# Designing a minibinder against a bacterial DUF402 domain-containing protein

Target, a bacterial DUF402 domain-containing protein: MRLQDTPPGDAPASLPRYREVKVKPGGAELAYETDLVHRDRTLVIVRFLMRHGGGPPRLPVEVPAGSVSYGYFWARRPYNVYRWLRADGTLIAHRFDAVTEVRIAGDSVRYRDLALDWWALPDGTLLEEDRDELEALATSGALSATDVERANEAARQVFSRYRHIIDEVVALERRYVSA

Starting binder: MKILFKTKSEDKAFEFLYDYSLERGIRIQAIKFPDFLENEEKIIQGFKSKNSDKIYYIAKNKDGEYILYEL

Predicted starting complex, target first:
Amino acid sequence: MRLQDTPPGDAPASLPRYREVKVKPGGAELAYETDLVHRDRTLVIVRFLMRHGGGPPRLPVEVPAGSVSYGYFWARRPYNVYRWLRADGTLIAHRFDAVTEVRIAGDSVRYRDLALDWWALPDGTLLEEDRDELEALATSGALSATDVERANEAARQVFSRYRHIIDEVVALERRYVSA
Amino acid sequence: MKILFKTKSEDKAFEFLYDYSLERGIRIQAIKFPDFLENEEKIIQGFKSKNSDKIYYIAKNKDGEYILYEL
């Protein structure tokens, strides 16, 4: 059962519902009901309200209840980006996930998760996570050699360009979220 | 302070460091960094090795070149 969100006092026009579907390396699907902020052939932006804070302890900063995640999904890039903001709009962090087979549809975005992920903190720190998991999944055959190559391409791009990708995301936020 | 690479491309400086670290088994983490080196070059990003005491900086000089330093 979903807890009722506090309605905003001066809310913008309601956004269409949109489904985010993550396919994990073993084939399990995780589906999230989100708000559609923007969709075109190459990019989808969604908004997700974090009704319950205190998520997994892998992030060194706390995520309070009422925080918002803006998800950025590109059809052709080997990564997604999530921009996490507190209710007052202050930055918590950016999350990058290595992905493949991003498919943008009218009511959903679907992608395969490739295990590697990163946290980019406001102070410039970049934390790579789950590389041991990627290696185990490659050994077991749950991820193909092509999948591993794709995940490592994501790693190269994120390591080299995460600061610029974040600048791009901030510009997209100004254009589509805060306009 | 040792220069490992110099280029006019910011992306290539970062890519060099990534490839350099992979070839040598170095675990590198981007870290908080000061604004400038002692030689007044603007630090673009700092990194620590997770498996040694080495520090790396990518900095920009007055000619617009990006220089990868190892300390």

All structures and outcomes here were computed rather than measured, and real binding may differ.

## Variant 1

Substitution set: E to I at position 10, L to F at 17, Q to I at 45 and F to M at 47. In the prediction, it underperformed the starting design, which remained the template for further changes.

No reliable complex emerged. Originally, binder E10 formed a salt bridge with target R163, binder Q45 hydrogen-bonded to target Y162, and binder L17 and F47 rested against target F159. Isoleucine cannot supply those polar bonds, though the reshaped packing may also have mattered.

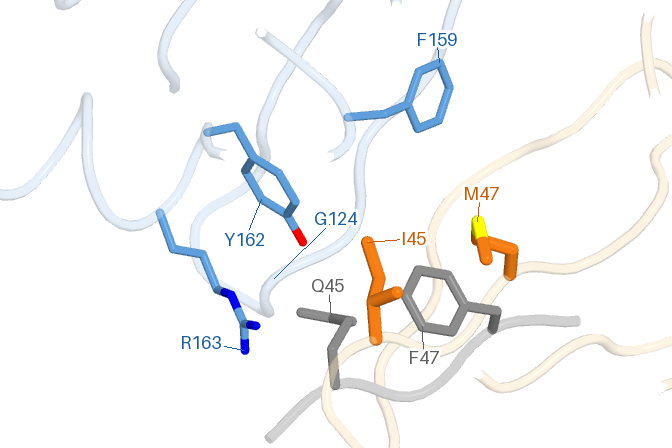
Q to I at 45 and F to M at 47 near target F159, Y162 and R163, with old side chains gray, new ones orange and target residues blue. Only one of the repeated predictions is pictured each time, with dashes for its possible hydrogen bonds; the text counts only contacts that most of the models share.

## Variant 2

With L to Y at position 17, A to L at 30 and K to V at 32, binding was expected to be compromised.

The binder could not be placed with confidence. Its A30 had made a backbone-to-backbone hydrogen bond with target L126, a close approach of two strands that perhaps left little room for leucine.

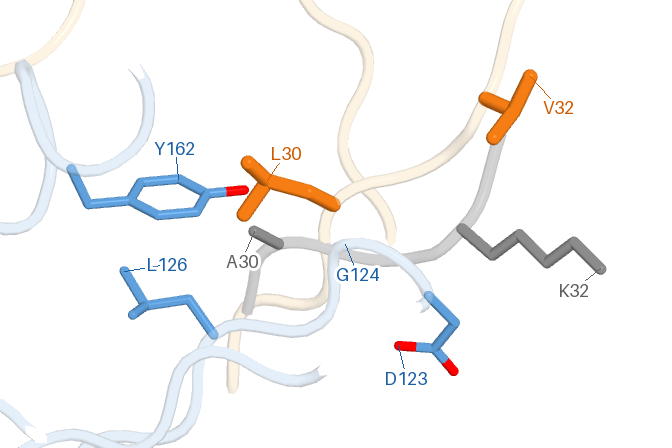
A to L at 30 and K to V at 32 near target D123, L126 and Y162.

## Variant 3

For L to A at position 37 and K to L at 50, the computed call was far better.

Neither loop position touched the target consistently, before or after, so contacts did not explain the gain. Both changes entered the template.

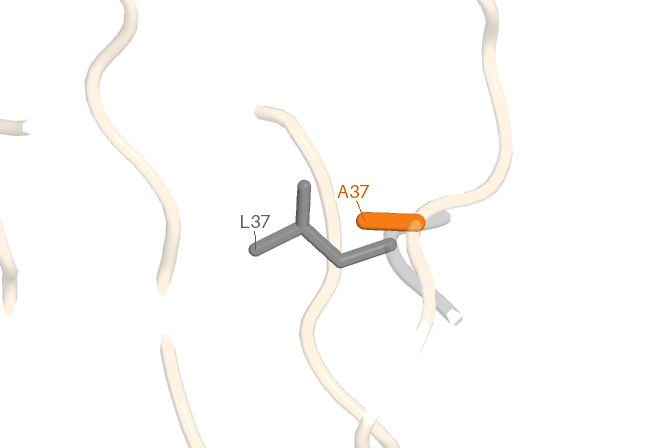
L to A at 37, with no target residue close enough to show.

## Variant 4

In summary, I to L at position 26 and Q to M at 29 amounted to a predicted setback.

Binder position 26 still had no stable contact, and methionine lay against target L127 as glutamine had. The contacts offered no clear cause.

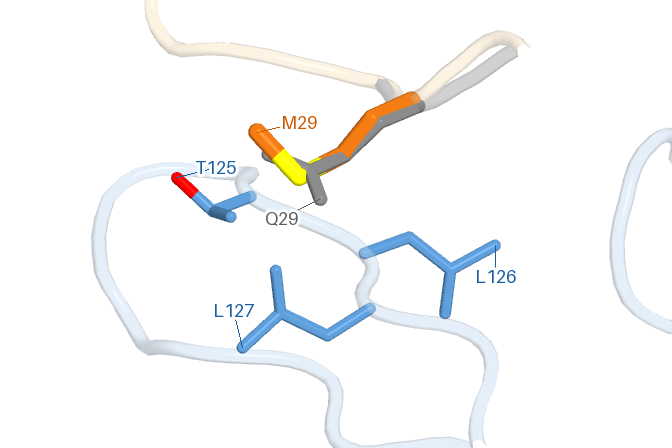
Q to M at 29 beside target T125, L126 and L127.

## Variant 5

Substitution set: I to V at position 28, I to V at 44 and I to A at 55. As modelled, it outperformed the template.

All three changes trimmed hydrophobic side chains. Binder V28 kept the contact with target F159, position 44 lost a marginal touch on target R163, and position 55 stayed off the interface. No new contact accounted for the benefit, but all three were carried forward.

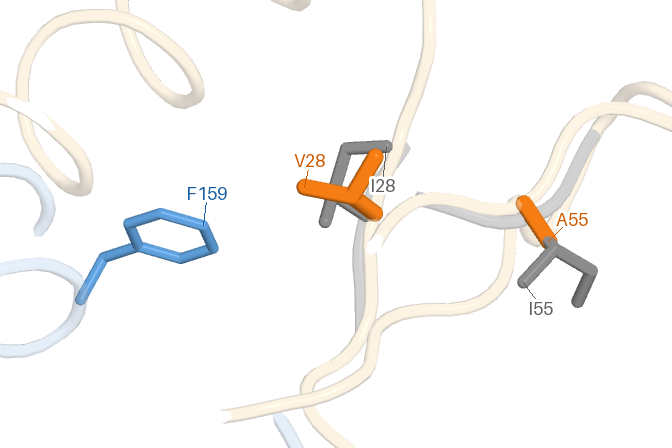
I to V at 28 and I to A at 55, shown with target F159.

## Variant 6

With Q to M at position 29 and K to P at 32, binding was predicted to weaken.

Binder M29 reached target T125 as well as L127, and proline kept lysine's packing against target D123. Proline's rigidity might have strained the loop, but its effect could not be separated from methionine's.

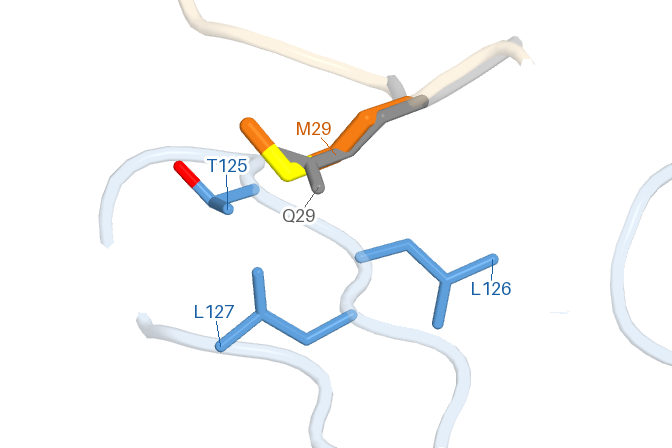
Q to M at 29 alongside target T125, L126 and L127.

## Variant 7

For D to W at position 11 and Q to I at 29, the computed call was far worse.

Binder D11's salt bridge with target R161 gave way to tryptophan packing against target S160 and R161, while binder I29 still met target L127. Nearby, binder E10 lost its hydrogen bond to target H164, and binder F14 lost contact with target R163. Gains elsewhere, including a salt bridge from binder E15 to target R161, apparently did not compensate. This basic patch may suit a small acid better than a bulky ring.

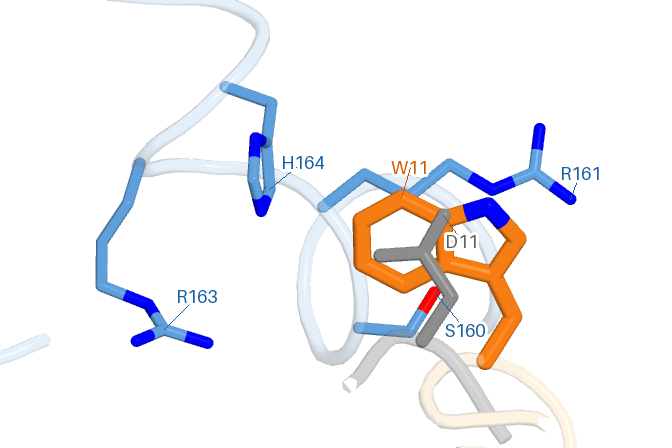
D to W at 11 near target S160, R161, R163 and H164.

## Variant 8

Substitution set: Q to M at position 29, I to V at 31, L to R at 50 and Y to W at 56. It was predicted to outperform the template.

Where leucine had made no lasting contact, binder R50 lay against target L127, hydrogen-bonded to the backbone of target E128 and formed a salt bridge with target E129. Binder M29 stayed on target L127, and positions 31 and 56 had no stable partner. Binder Y18 gained contact with target E128, and binder F14 with target F159, while binder E15 and K32 lost packing.

A long, positive side chain reaching an acidic strand seemed the likeliest explanation, although arginine was not tested alone. All four changes joined the template.

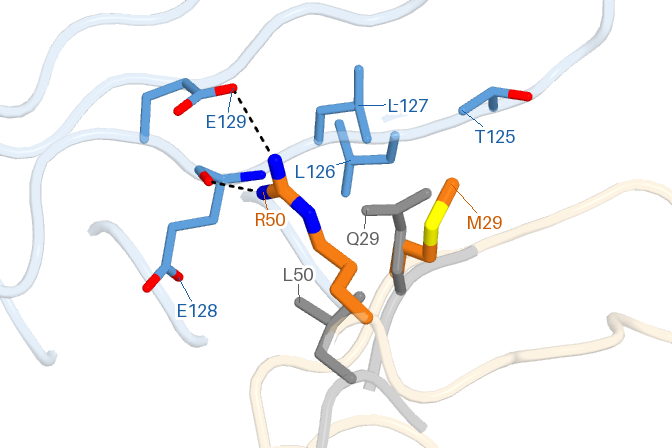
Q to M at 29 and L to R at 50 along target T125 through E129.

## Variant 9

Substitution set: A to M at position 30, F to L at 47 and R to H at 50. Its predicted standing was far below the template.

The binding arrangement became uncertain. Binder A30 had nestled against target L126 and Y162, where methionine may have been too long. Leucine also removed an aromatic partner of target F159, and histidine, shorter and mostly neutral, was unlikely to replace arginine at target E129.

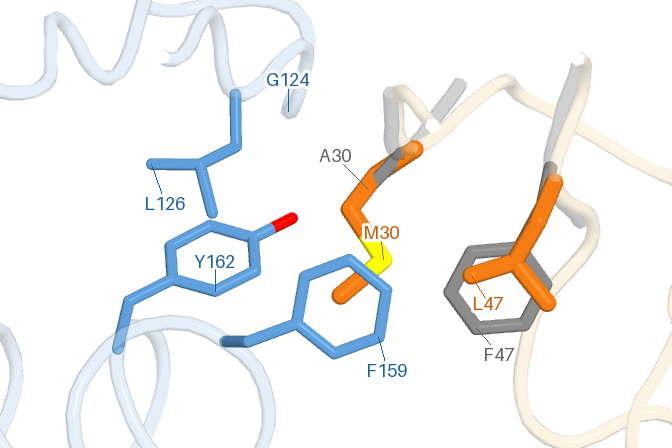
A to M at 30 and F to L at 47 near target L126, F159 and Y162.

## Variant 10

With M to L at position 29, A to V at 30 and F to Y at 47, binding was expected to be severely compromised.

These conservative swaps left no trustworthy complex. Branched valine may have crowded target L126 and Y162, or tyrosine's hydroxyl may have fitted poorly near target F159.

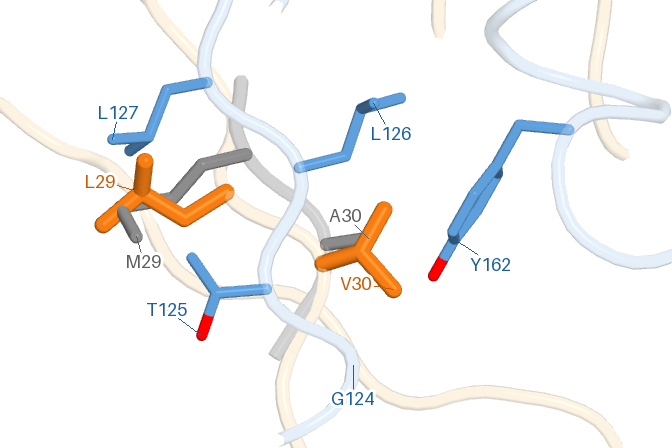
A to V at 30 and M to L at 29 near target L126, L127 and Y162.

## Variant 11

For K to P at position 32 and G to A at 46, the computed call was essentially no difference.

Proline rested against target D123, which lysine had only grazed, and binder A46 made no stable contact. Binder Y18 and L22 lost contact with target E128 and R131, respectively. Gains and losses may have cancelled, and the template was kept.

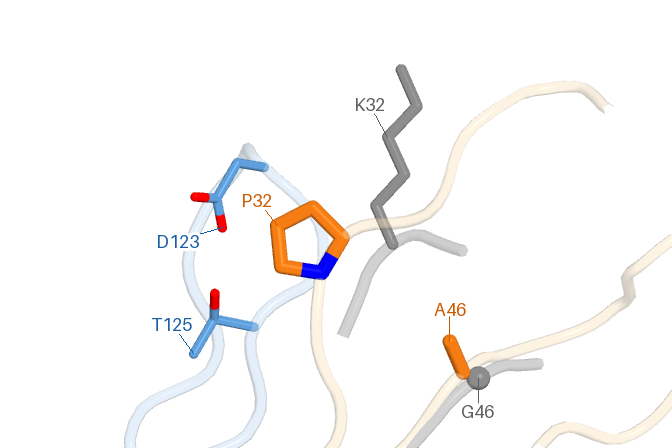
K to P at 32 and G to A at 46, shown with target D123 and T125.

## Variant 12

In summary, R to W at position 27 and F to W at 47 brought a large predicted setback.

Binder R27 had leaned on target R131, and binder F47 on target F159. With two tryptophans, no convincing placement was found, possibly because the larger rings did not fit.

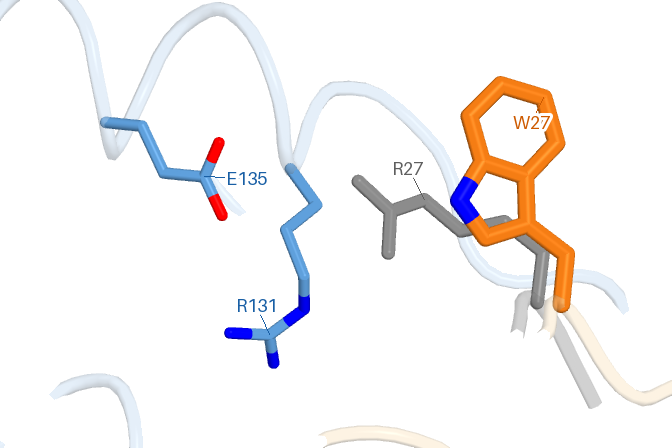
R to W at 27 near target R131 and E135.

## Variant 13

Substitution set: S to N at position 9 and I to L at 26. As modelled, it greatly underperformed the template.

Neither loop residue engaged the target before or after, yet binder F14 lost contact with target F159, and binder Y18 with target E128. The changes may have shifted the binder's first helix indirectly.

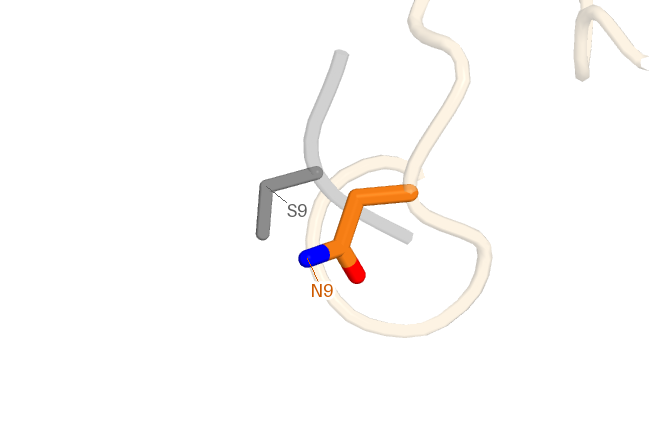
S to N at 9, with no target residue near enough to draw.

## Variant 14

With Y to F at position 18, R to L at 27, M to I at 29 and A to I at 30, binding was predicted to be much weaker.

The complex could not be modelled reliably. Phenylalanine lacked the hydroxyl of binder Y18, which had hydrogen-bonded to target E128 and R131. Added bulk at position 30 was an equally plausible cause.

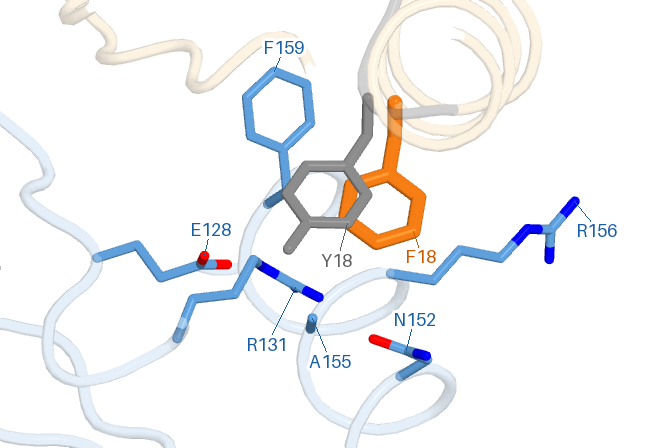
Y to F at 18 among target E128, R131, A155, R156 and F159.

## Variant 15

For F to Y at position 14 and R to A at 50, the computed call was far worse.

Binder Y14 still met target S160 and R163 but no longer F159. Alanine lost all of arginine's contacts with target L127, E128 and E129, and binder Y18 lost its hydrogen bond to target E128. This supported a role for binder R50 without isolating it.

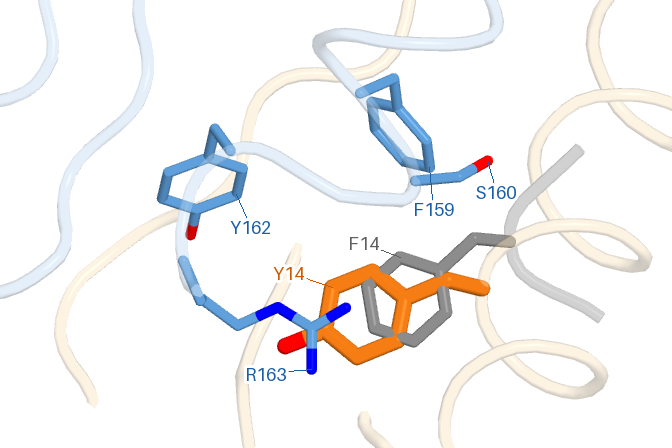
F to Y at 14 near target F159, S160, Y162 and R163.

## Variant 16

Taken together, R to K at position 27, V to I at 28, F to H at 33 and E to G at 40 were a predicted setback.

Lysine traded packing against target R131 for a salt bridge with target D132, and binder I28 stayed on target F159. Positions 33 and 40 remained off the interface. The new charge pair did not ensure improvement, and the contacts left the decline unexplained.

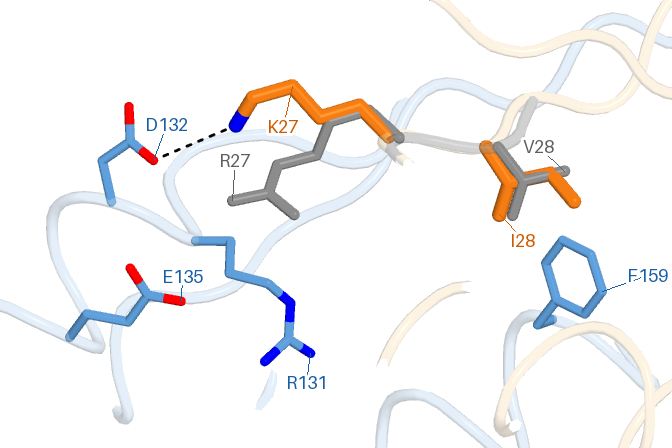
R to K at 27 and V to I at 28 near target R131, D132 and F159.

## Variant 17

Substitution set: L to N at position 22, V to F at 28 and F to Q at 47. In the prediction, it fell far short of the template.

No dependable arrangement remained. Polar amides replaced hydrophobic side chains that had met target R131 and F159, probably weakening the packing, while binder F28 may have crowded target F159.

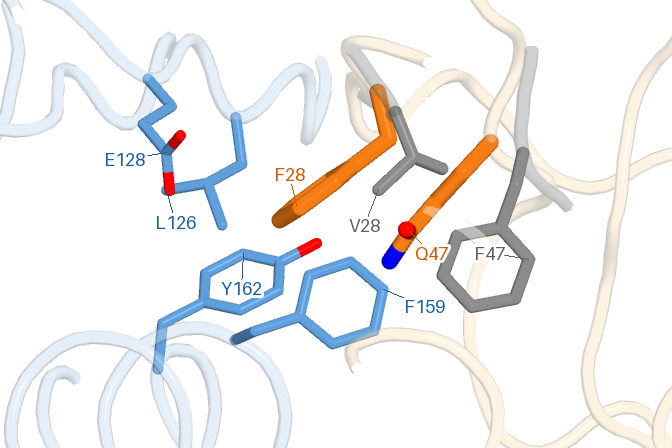
V to F at 28 and F to Q at 47 near target L126, E128, F159 and Y162.

## The final design and what the target wants

Variant 8, which also carried the changes of variants 3 and 5, was the best overall. It was predicted to be far better than the start, with a confidently modelled interface.

Final binder: MKILFKTKSEDKAFEFLYDYSLERGIRVMAVKFPDFAENEEKIVQGFKSRNSDKAWYIAKNKDGEYILYEL

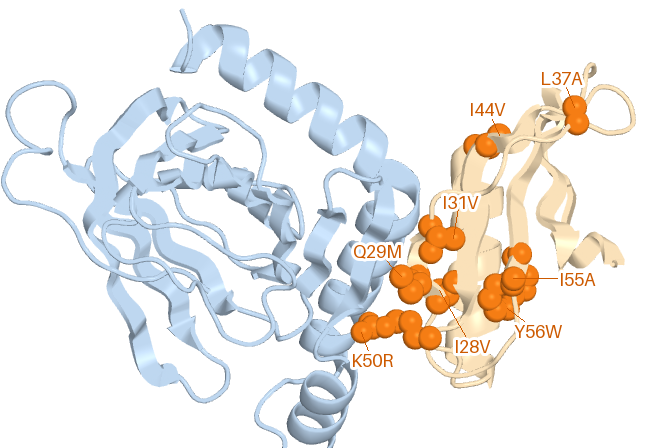
The final complex, with the target pale blue, the binder pale orange and side chains that differ from the start as orange spheres.

The predictions favored a hydrophobic cluster around target F159, built from the binder's aromatic F14, Y18 and F47 and aliphatic L17 and V28. Beside it, they favored a small residue at binder position 30, its backbone bonded to target L126.

Around this core, they favored complementary charges: acids at binder positions 10, 11 and 19 facing target R163, R161 and R156, and arginine at 50 facing target E129. Binder Y18 added hydrogen bonds to target E128 and R131, and binder Q45 to target Y162.

The clearest things to avoid were enlarging binder A30 and replacing binder F47. Every variant doing either lost its reliable predicted complex, though always alongside other changes. Both variants with leucine at position 26 also fared worse, as did those that traded the binder's salt bridges for hydrophobic side chains.